# Reading a nanobody interface, mutation by mutation

The starting design is a 117-residue nanobody modelled against a largely helical surface of an ArnR1-like winged helix-turn-helix domain-containing protein from a Thermoproteota archaeon.

Target: MRRKYRSQASIILDVLEAMNRDVRITEIMTKANLPYDRLKEILNHLLEKKLVEARKLGDSPLYSITLEGMKVRNELRKLRRLFDELGLTL

Starting binder: QVQLQESGGGLVQAGGSLRLSCAASGSIFSDLSFGWYRQAPGKQRELVAVIIGGLTIYADSVKGRFTISRDNAKNTVYLQMDSLRPEDTAVYYCNAWYSSGYDEQYWGQGTQVTVSS

Predicted complex (target, then binder):
């Protein structure tokens, strides 16, 4: 079976593209096509860098992209577009 | 106009280390994000690392061995390359872009890294 690979940059962009406001981790998992443990590691890093924020609703957190996260997302979109123009995959 | 000048390339034995520098001028350094790319003979240019604000991102082939960093006081971006392998042999290019607003990409002239067996 062939393993599916994405670069770290592509994964981070896919996670940020899955974010808007008050999104559950299961929705992010589906939209970014990531298993829970991988996504949790990425989200913890993004929270530390203040690119996403979380608030508690009941027993699970809800995630939202921050203004700084939107700026990083835009920069990663620029990189993906450059790679597409060069015939490469980010 | 943003100008980038790479330095620090050279010949090194496998297992060795090099530190590349990219000096940036012609713009406010804090307005820029940076990346390192490399191109081996006969191959396409590939992303090595980027630094976007405080976020660093690496190609899988170099993760754990290479570190990108920036020194705002020196207007310089670094690529620390450890545990070098012959397959790391390439011309390394510094690349920059504005964090917001502008669509332009700026490139240095490149610096040769050669890793001998």
């Amino acid at each position: 079976m062939r393993r599916k690979y994405r670069s770290q940059a592509s994964i981070i962009l896919d996670v940020l593209e899955a974010m808007n406001r008050d999104v559950r981790i299961t929705e992010i998992m589906t939209k970014a096509n990531l298993p829970y443990d991988r996504l949790k590691e990425i989200l913890n890093h993004l929270l530390e860098k203040k690119l996403v924020e979380a608030r508690k609703l009941g027993d699970s957190p809800l995630y939202s992209i921050t203004l700084e996260g939107m700026k990083v997302r835009n920069e990663l979109r620029k990189l993906r577009r450059l790679f597409d123009e060069l015939g490469l995959t980010l | 106009q943003v100008q980038l000048q790479e330095s620090g390339g050279g010949l090194v034995q496998a297992g060795g280390s090099l530190r590349l520098s990219c000096a940036a001028s012609g713009s406010i350094f804090s307005d820029l994000s940076f990346g390192w790319y490399r191109q081996a003979p006969g191959k396409q240019r590939e992303l090595v690392a980027v630094i976007i604000g405080g976020l660093t991102i690496y190609a899988d082939s170099v993760k754990g061995r290479f570190t990108i960093s920036r020194d705002n006081a020196k207007n310089t971006v670094y690529l620390q390359m450890d545990s070098l392998r012959p397959e790391d042999t390439a011309v390394y290019y510094c690349n920059a872009w504005y964090s917001s607003g502008y669509d332009e990409q700026y490139w240095g002239q490149g610096t040769q890294v050669t890793v001998s067996s």

Numbering runs sequentially along each chain, without an antibody scheme. The binder's CDR2 loop lays Ile52, Leu55 and Ile57 against the helices, while framework residues Tyr37 and Leu47 cover target Phe83. CDR3 makes polar contacts with target Glu75, Lys78 and Arg81.

All structures and binding outcomes here are computed predictions, not measurements. Each candidate is compared with its parent, the best design so far.

## p.Leu55Asp/p.Ile57Leu

Q: Binder Leu55 and Ile57 rest on target Ile12, with Ile57 also reaching Gln8 and Ala9. Is this candidate predicted to bind more tightly?

A: No, more weakly, so the parent stays. No reliable pose emerges, but aspartate plausibly suits this hydrophobic patch poorly.

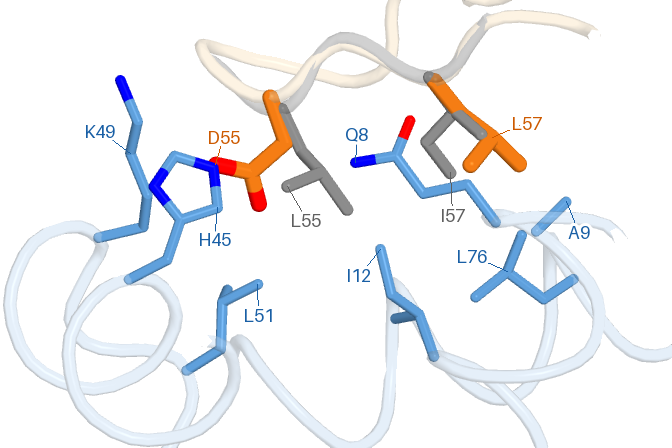
Mutations p.Leu55Asp/p.Ile57Leu overlaid on the parent's pose, with old side chains gray, new ones orange and target residues, including Ile12, blue. Only one of the repeated predictions is pictured each time, with dashes for its possible hydrogen bonds; the description keeps to bonds found in a majority of the models.

## p.Thr56Arg/p.Tyr58His/p.Asp103Gln/p.Gln105Glu

Q: Binder Thr56 and Tyr58 graze target Gln8, Gln105 grazes Leu82, and Asp103 forms a salt bridge with Arg81. Do these mutations improve predicted binding?

A: No, they make it far worse. Placement is uncertain; losing the charge that pairs with Arg81 may contribute.

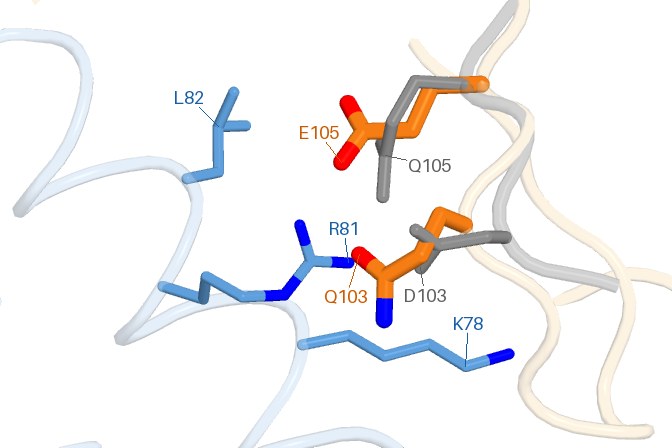
Mutations p.Asp103Gln/p.Gln105Glu on the parent's pose, near target Arg81 and Leu82.

## p.Gly53Ser/p.Gly54Val

Q: Binder Gly53 has no steady partner, and Gly54's backbone hydrogen-bonds to target Lys49. Would this candidate be stronger or weaker?

A: Stronger, by prediction, and it becomes the parent. Ser53 hydrogen-bonds to target Glu68 and Val54 leans against Lys49. Both probably supply contacts that glycine, lacking a side chain, cannot.

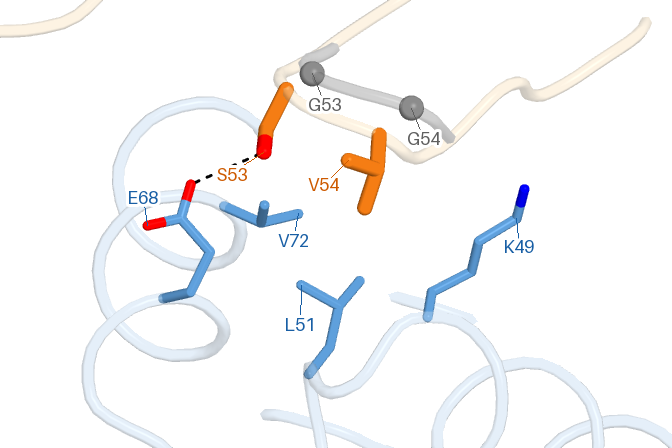
Mutations p.Gly53Ser/p.Gly54Val beside target Lys49 and Glu68.

## p.Val54Met/p.Tyr102Arg

Q: Binder Val54 rests on target Lys49, and Tyr102's backbone hydrogen-bonds to Lys78. Any binding penalty?

A: Yes, a predicted penalty. Arg102 keeps the backbone bond, but Met54 only brushes Lys49. Looser packing, or positive charge near Lys78, could be responsible.

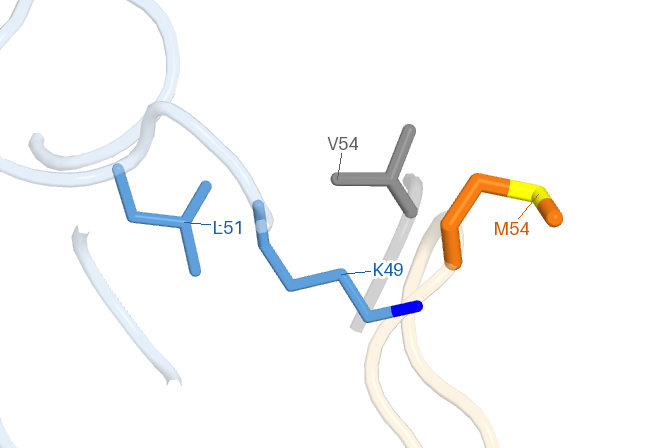
Mutation p.Val54Met beside target Lys49 and Leu51.

## p.Ser33Asn/p.Ile52Ala

Q: Binder Ser33 hydrogen-bonds to target Glu75, and Ile52 nestles against Val72, Glu75 and Leu76. Is predicted binding better, worse or the same?

A: Far worse, with no dependable pose. Alanine probably leaves a gap where isoleucine fits the helix.

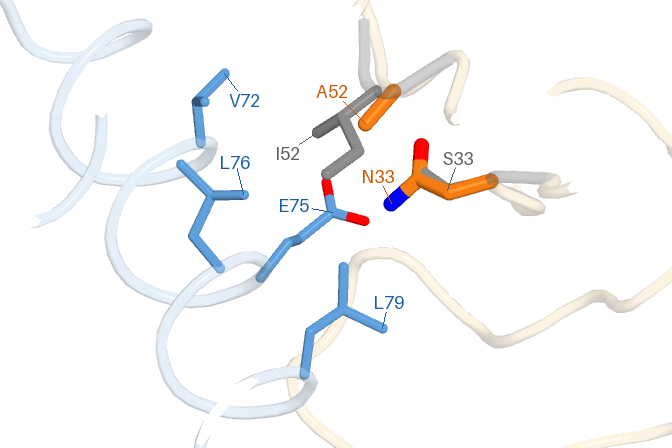
Mutations p.Ser33Asn/p.Ile52Ala on the parent's pose, near target Val72, Glu75 and Leu76.

## p.Ser33Gly/p.Val50Phe/p.Ser53Trp/p.Trp97Tyr

Q: Binder Ser33 and Trp97 hydrogen-bond to target Glu75, Ser53 bonds to Glu68, and Val50 skims Leu79. Is tighter binding expected?

A: No, much weaker. The pose is unresolved, though lost hydrogen bonds and aromatic crowding are plausible causes.

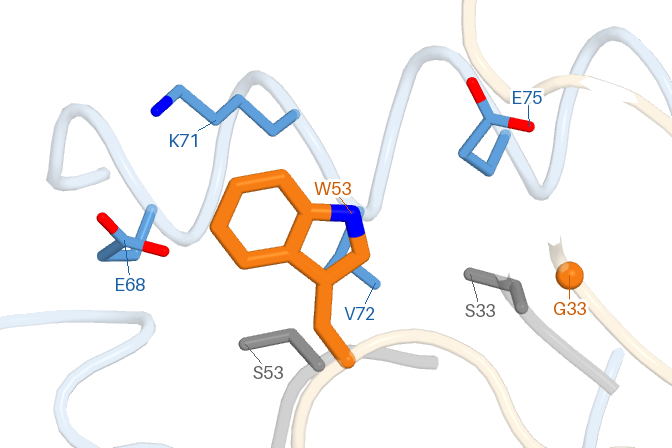
Mutations p.Ser33Gly/p.Ser53Trp near target Glu68 and Glu75.

## p.Ile57Asp/p.Ser100Asp/p.Tyr102Arg/p.Asp103Ile

Q: Binder Ile57 covers target Gln8, Ala9 and Ile12. Ser100 brushes target Lys78, Tyr102's backbone bonds to it, and Asp103 pairs with Arg81. Does predicted binding improve?

A: No, it falls sharply, leaving no trustworthy pose. Burying a charge while removing a salt bridge is probably costly.

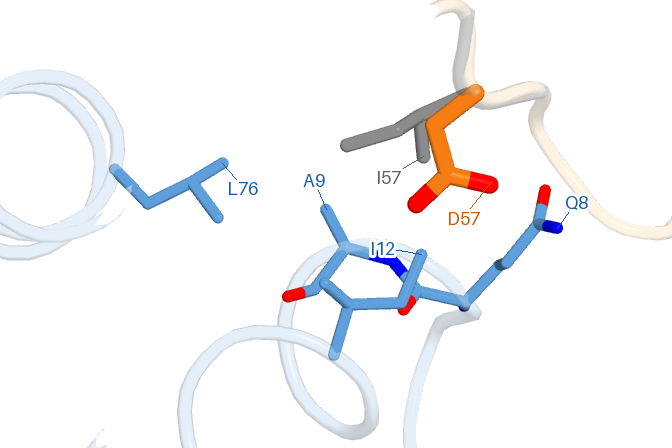
Mutation p.Ile57Asp on the parent's pose, near target Gln8, Ala9 and Ile12.

## p.Thr56Glu/p.Tyr98Pro/p.Ser100Gly/p.Tyr102Thr

Q: Binder Thr56 grazes target His45. Ser100 grazes target Lys78, which hydrogen-bonds to the backbones of binder Tyr98 and Tyr102. Stronger or weaker?

A: Stronger in the model, and all four mutations carry forward. Gly100's backbone bonds to target Asn74, Glu75 and Lys78, while Pro98 and Thr102 retain their bonds. Glu56 brushes target Lys49, which gains a bond to Val54's backbone, and binder Ser33 loses its Glu75 bond. Glycine may let CDR3 settle closer, though its effect is not isolated.

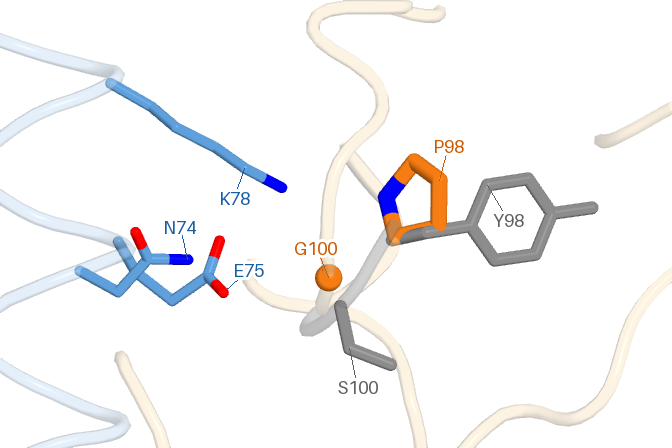
Mutations p.Tyr98Pro/p.Ser100Gly beside target Asn74, Glu75 and Lys78.

## p.Ser33Asp/p.Ile52Arg/p.Ser53Asp/p.Asp103Gly

Q: Binder Ser33 skims target Glu75, Ile52 covers Val72, Glu75 and Leu76, Ser53 bonds to Glu68, and Asp103 pairs with Arg81. Any penalty?

A: Yes, a large predicted one, without a settled pose. Arginine on a hydrophobic patch, aspartate facing Glu68 and the missing salt bridge could each hurt.

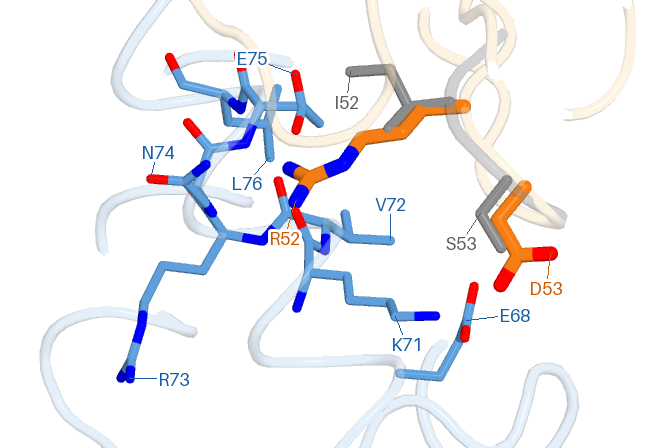
Mutations p.Ile52Arg/p.Ser53Asp on the parent's pose, near target Glu68, Val72 and Leu76.

## p.Val54Tyr/p.Gly100Leu

Q: Binder Val54 packs against and bonds to target Lys49; Gly100 bonds to Asn74, Glu75 and Lys78. Is modelled binding better, worse or the same?

A: Far worse. Tyr54 keeps only the backbone bond, and Leu100 merely grazes Lys78, although binder Ser33 regains its Glu75 bond. Leucine likely pushes the loop away.

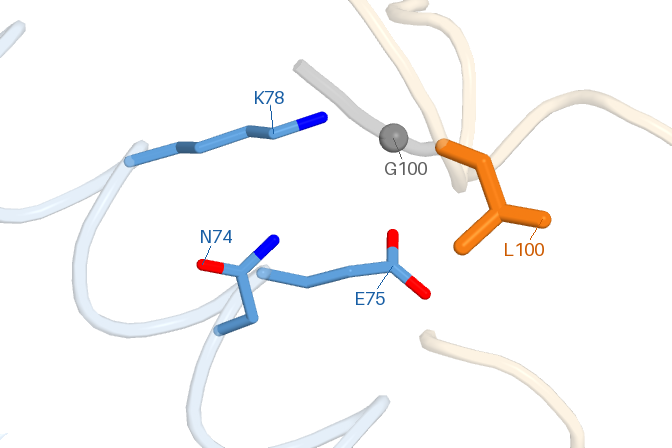
Mutation p.Gly100Leu beside target Asn74, Glu75 and Lys78.

## p.Ser33Arg/p.Tyr58Thr

Q: Binder Ser33 brushes target Glu75, and Tyr58's backbone now bonds to Gln8. Is this candidate predicted to bind more tightly?

A: No, far less tightly. Both new residues only skim those partners, and binder Gly100 loses target Asn74. The lost bonds seem to outweigh a new salt bridge from binder Asp60 to target Arg38 and packing of binder Trp97 against Leu79.

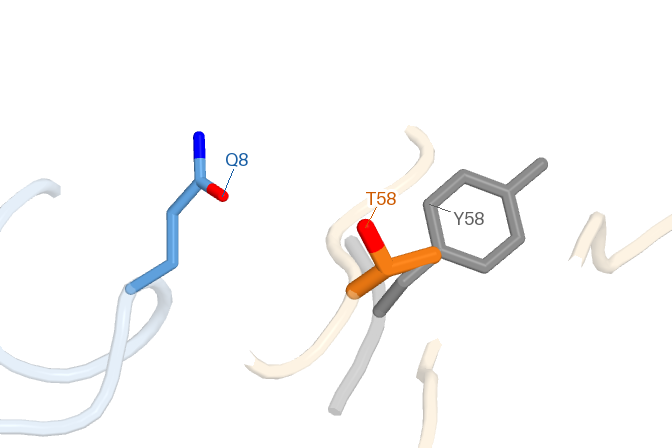
Mutation p.Tyr58Thr beside target Gln8.

## p.Tyr58Phe/p.Gly100Ser

Q: Binder Tyr58's backbone holds target Gln8, and Gly100's holds Asn74, Glu75 and Lys78. Does this pair improve computed binding?

A: No, it worsens it. Phe58 keeps its bond and binder Ser33 regains Glu75, but Ser100 loses glycine's bonds. Even a small side chain seems to disturb this loop.

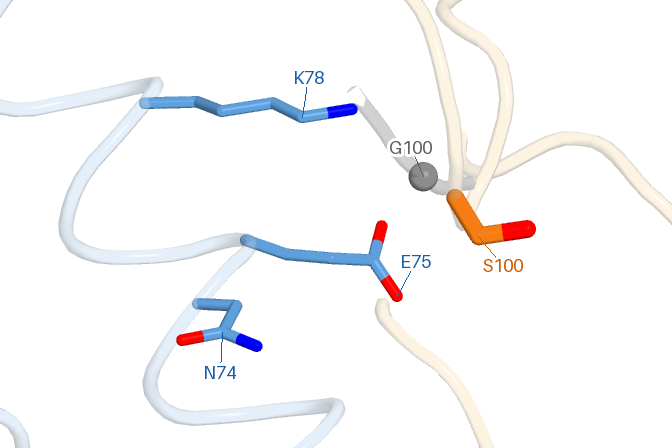
Mutation p.Gly100Ser near target Asn74, Glu75 and Lys78.

## p.Tyr58Met/p.Pro98Asp

Q: The backbones of binder Tyr58 and Pro98 bond to target Gln8 and Lys78, respectively. Would this candidate be stronger or weaker?

A: Much weaker, by prediction. Asp98 keeps its bond, but Met58 scarcely reaches Gln8, and binder Gly100 releases target Asn74 and Glu75. Both loops may shift.

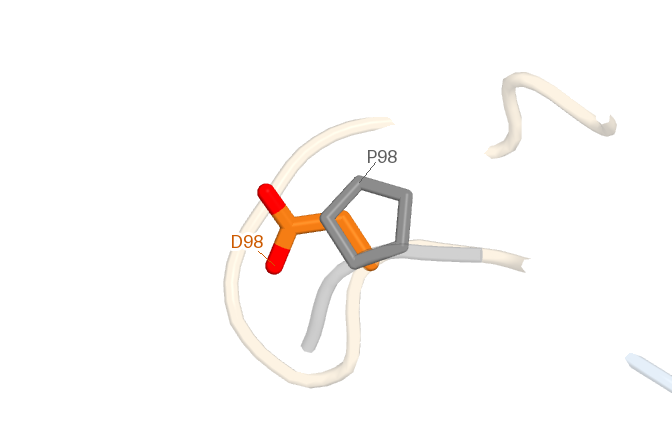
Mutation p.Pro98Asp, with no target residue close enough to draw.

## p.Trp97Phe/p.Gly100Val

Q: Binder Trp97 hydrogen-bonds to target Glu75, and Gly100 to Asn74, Glu75 and Lys78. Any binding penalty?

A: Yes, a heavy predicted one. Phe97 rests on Glu75 but lacks tryptophan's hydrogen-bond donor, and Val100 just brushes Lys78. A new bond from binder Ser99 to Glu75 apparently cannot compensate.

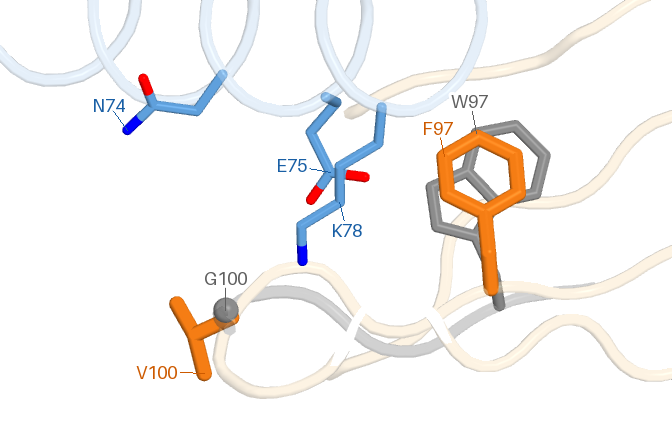
Mutations p.Trp97Phe/p.Gly100Val beside target Glu75 and Lys78.

## p.Ser33Tyr/p.Ile52Leu/p.Ile57His/p.Trp97Leu

Q: Binder Ser33 grazes target Glu75, Trp97 bonds to it, and Ile52 and Ile57 cover the patches around target Val72 and Ile12. Is predicted binding better, worse or the same?

A: Far worse, and the binder cannot be placed reliably. Reshaping several central contacts together probably spoils the fit.

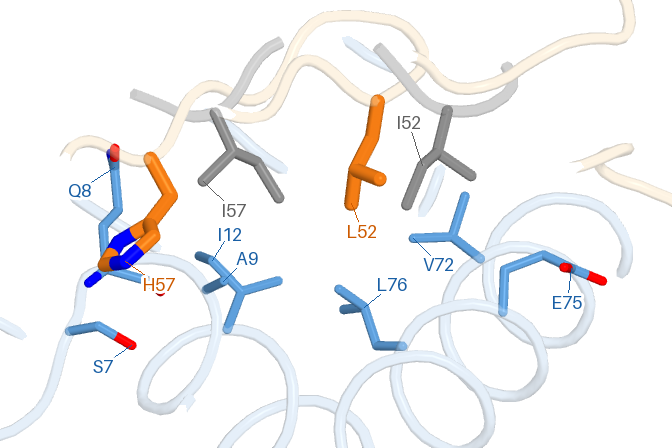
Mutations p.Ile52Leu/p.Ile57His near target Ile12, Val72 and Leu76.

## p.Ser33Asp/p.Pro98Val

Q: Binder Ser33 skims target Glu75, and Pro98's backbone bonds to Lys78. Is tighter binding predicted?

A: Yes, and this candidate becomes the parent. Val98 keeps the bond and binder Gly101 gains one to Lys78, while Gly100 retains only Glu75. Binder Asp33 and Lys63 approach like charges, target Glu75 and Arg38, so the contacts do not readily explain the gain.

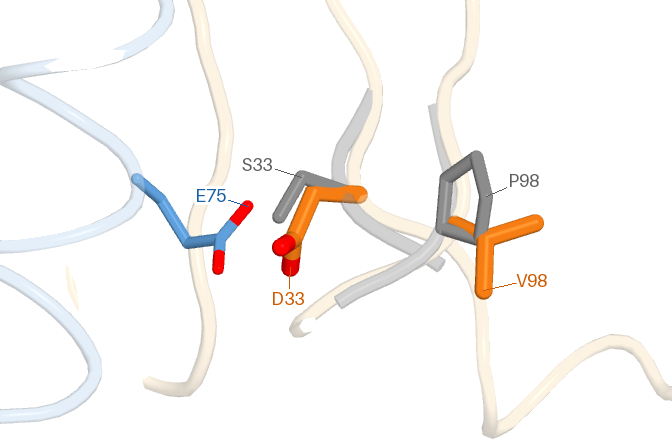
Mutations p.Ser33Asp/p.Pro98Val with target Glu75.

## p.Ile57Leu/p.Tyr58Phe

Q: Binder Ile57 lies against target Gln8, Ala9, Ile12 and Leu76; Tyr58's backbone bonds to Gln8. Does predicted binding improve?

A: No, it is roughly unchanged, and the parent stays. Leu57 loses Leu76 and binder Leu55 loses Ile12, but the remaining packing and Phe58's backbone bond apparently suffice.

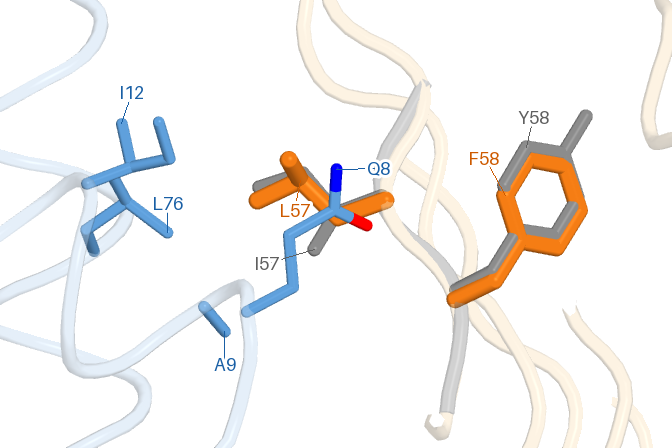
Mutations p.Ile57Leu/p.Tyr58Phe beside target Gln8, Ile12 and Leu76.

## p.Gly100His/p.Thr102Trp

Q: The backbones of binder Gly100 and Thr102 bond to target Glu75 and Lys78, respectively. Stronger or weaker?

A: Far weaker in the model. Both bonds fade to glancing contacts, suggesting that the bulky rings hold CDR3 off the helix.

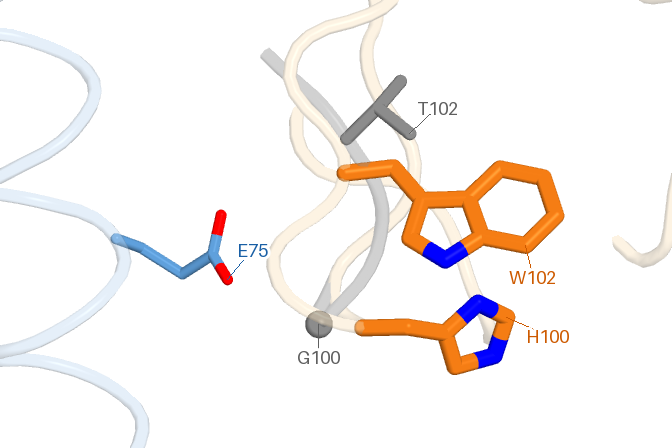
Mutations p.Gly100His/p.Thr102Trp with target Glu75.

## What this target wants

The best design combines p.Ser33Asp/p.Gly53Ser/p.Gly54Val/p.Thr56Glu/p.Tyr98Val/p.Ser100Gly/p.Tyr102Thr. It has a confidently modelled interface and is predicted to bind far better than the start.

Final binder: QVQLQESGGGLVQAGGSLRLSCAASGSIFSDLDFGWYRQAPGKQRELVAVIISVLEIYADSVKGRFTISRDNAKNTVYLQMDSLRPEDTAVYYCNAWVSGGTDEQYWGQGTQVTVSS

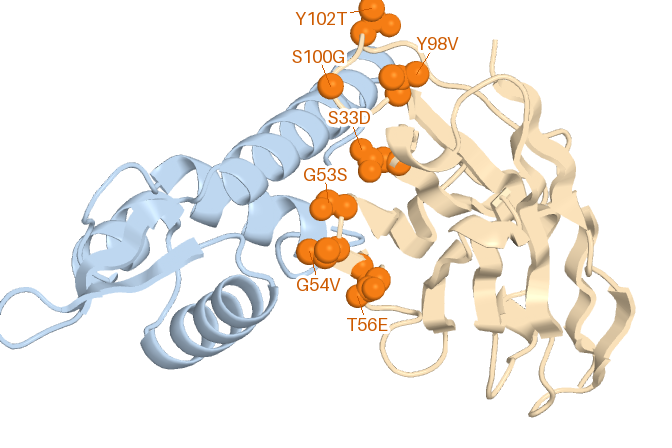
The final complex, with the target pale blue, the binder pale orange and mutated side chains as orange spheres.

The predictions favor a hydrophobic center: aliphatic side chains at binder positions 52, 55 and 57 over target Ile12, Leu51, Val72 and Leu76, with framework Tyr37 and Leu47 on target Phe83. Around it, they favor binder Ser53 bonding to target Glu68, compact Val54 and acidic Glu56 at target Lys49, and an aromatic residue at binder position 58.

In CDR3, they favor Trp97 donating a hydrogen bond to target Glu75, Asp103 pairing with target Arg81, and glycine at 100, in a loop whose backbone grips target Glu75 and Lys78.

They disfavor charges in the hydrophobic center, a smaller residue at binder position 52, bulk at 54, any side chain at 100 and loss of the acid at 103. Because every candidate combines mutations, each of these preferences remains an inference.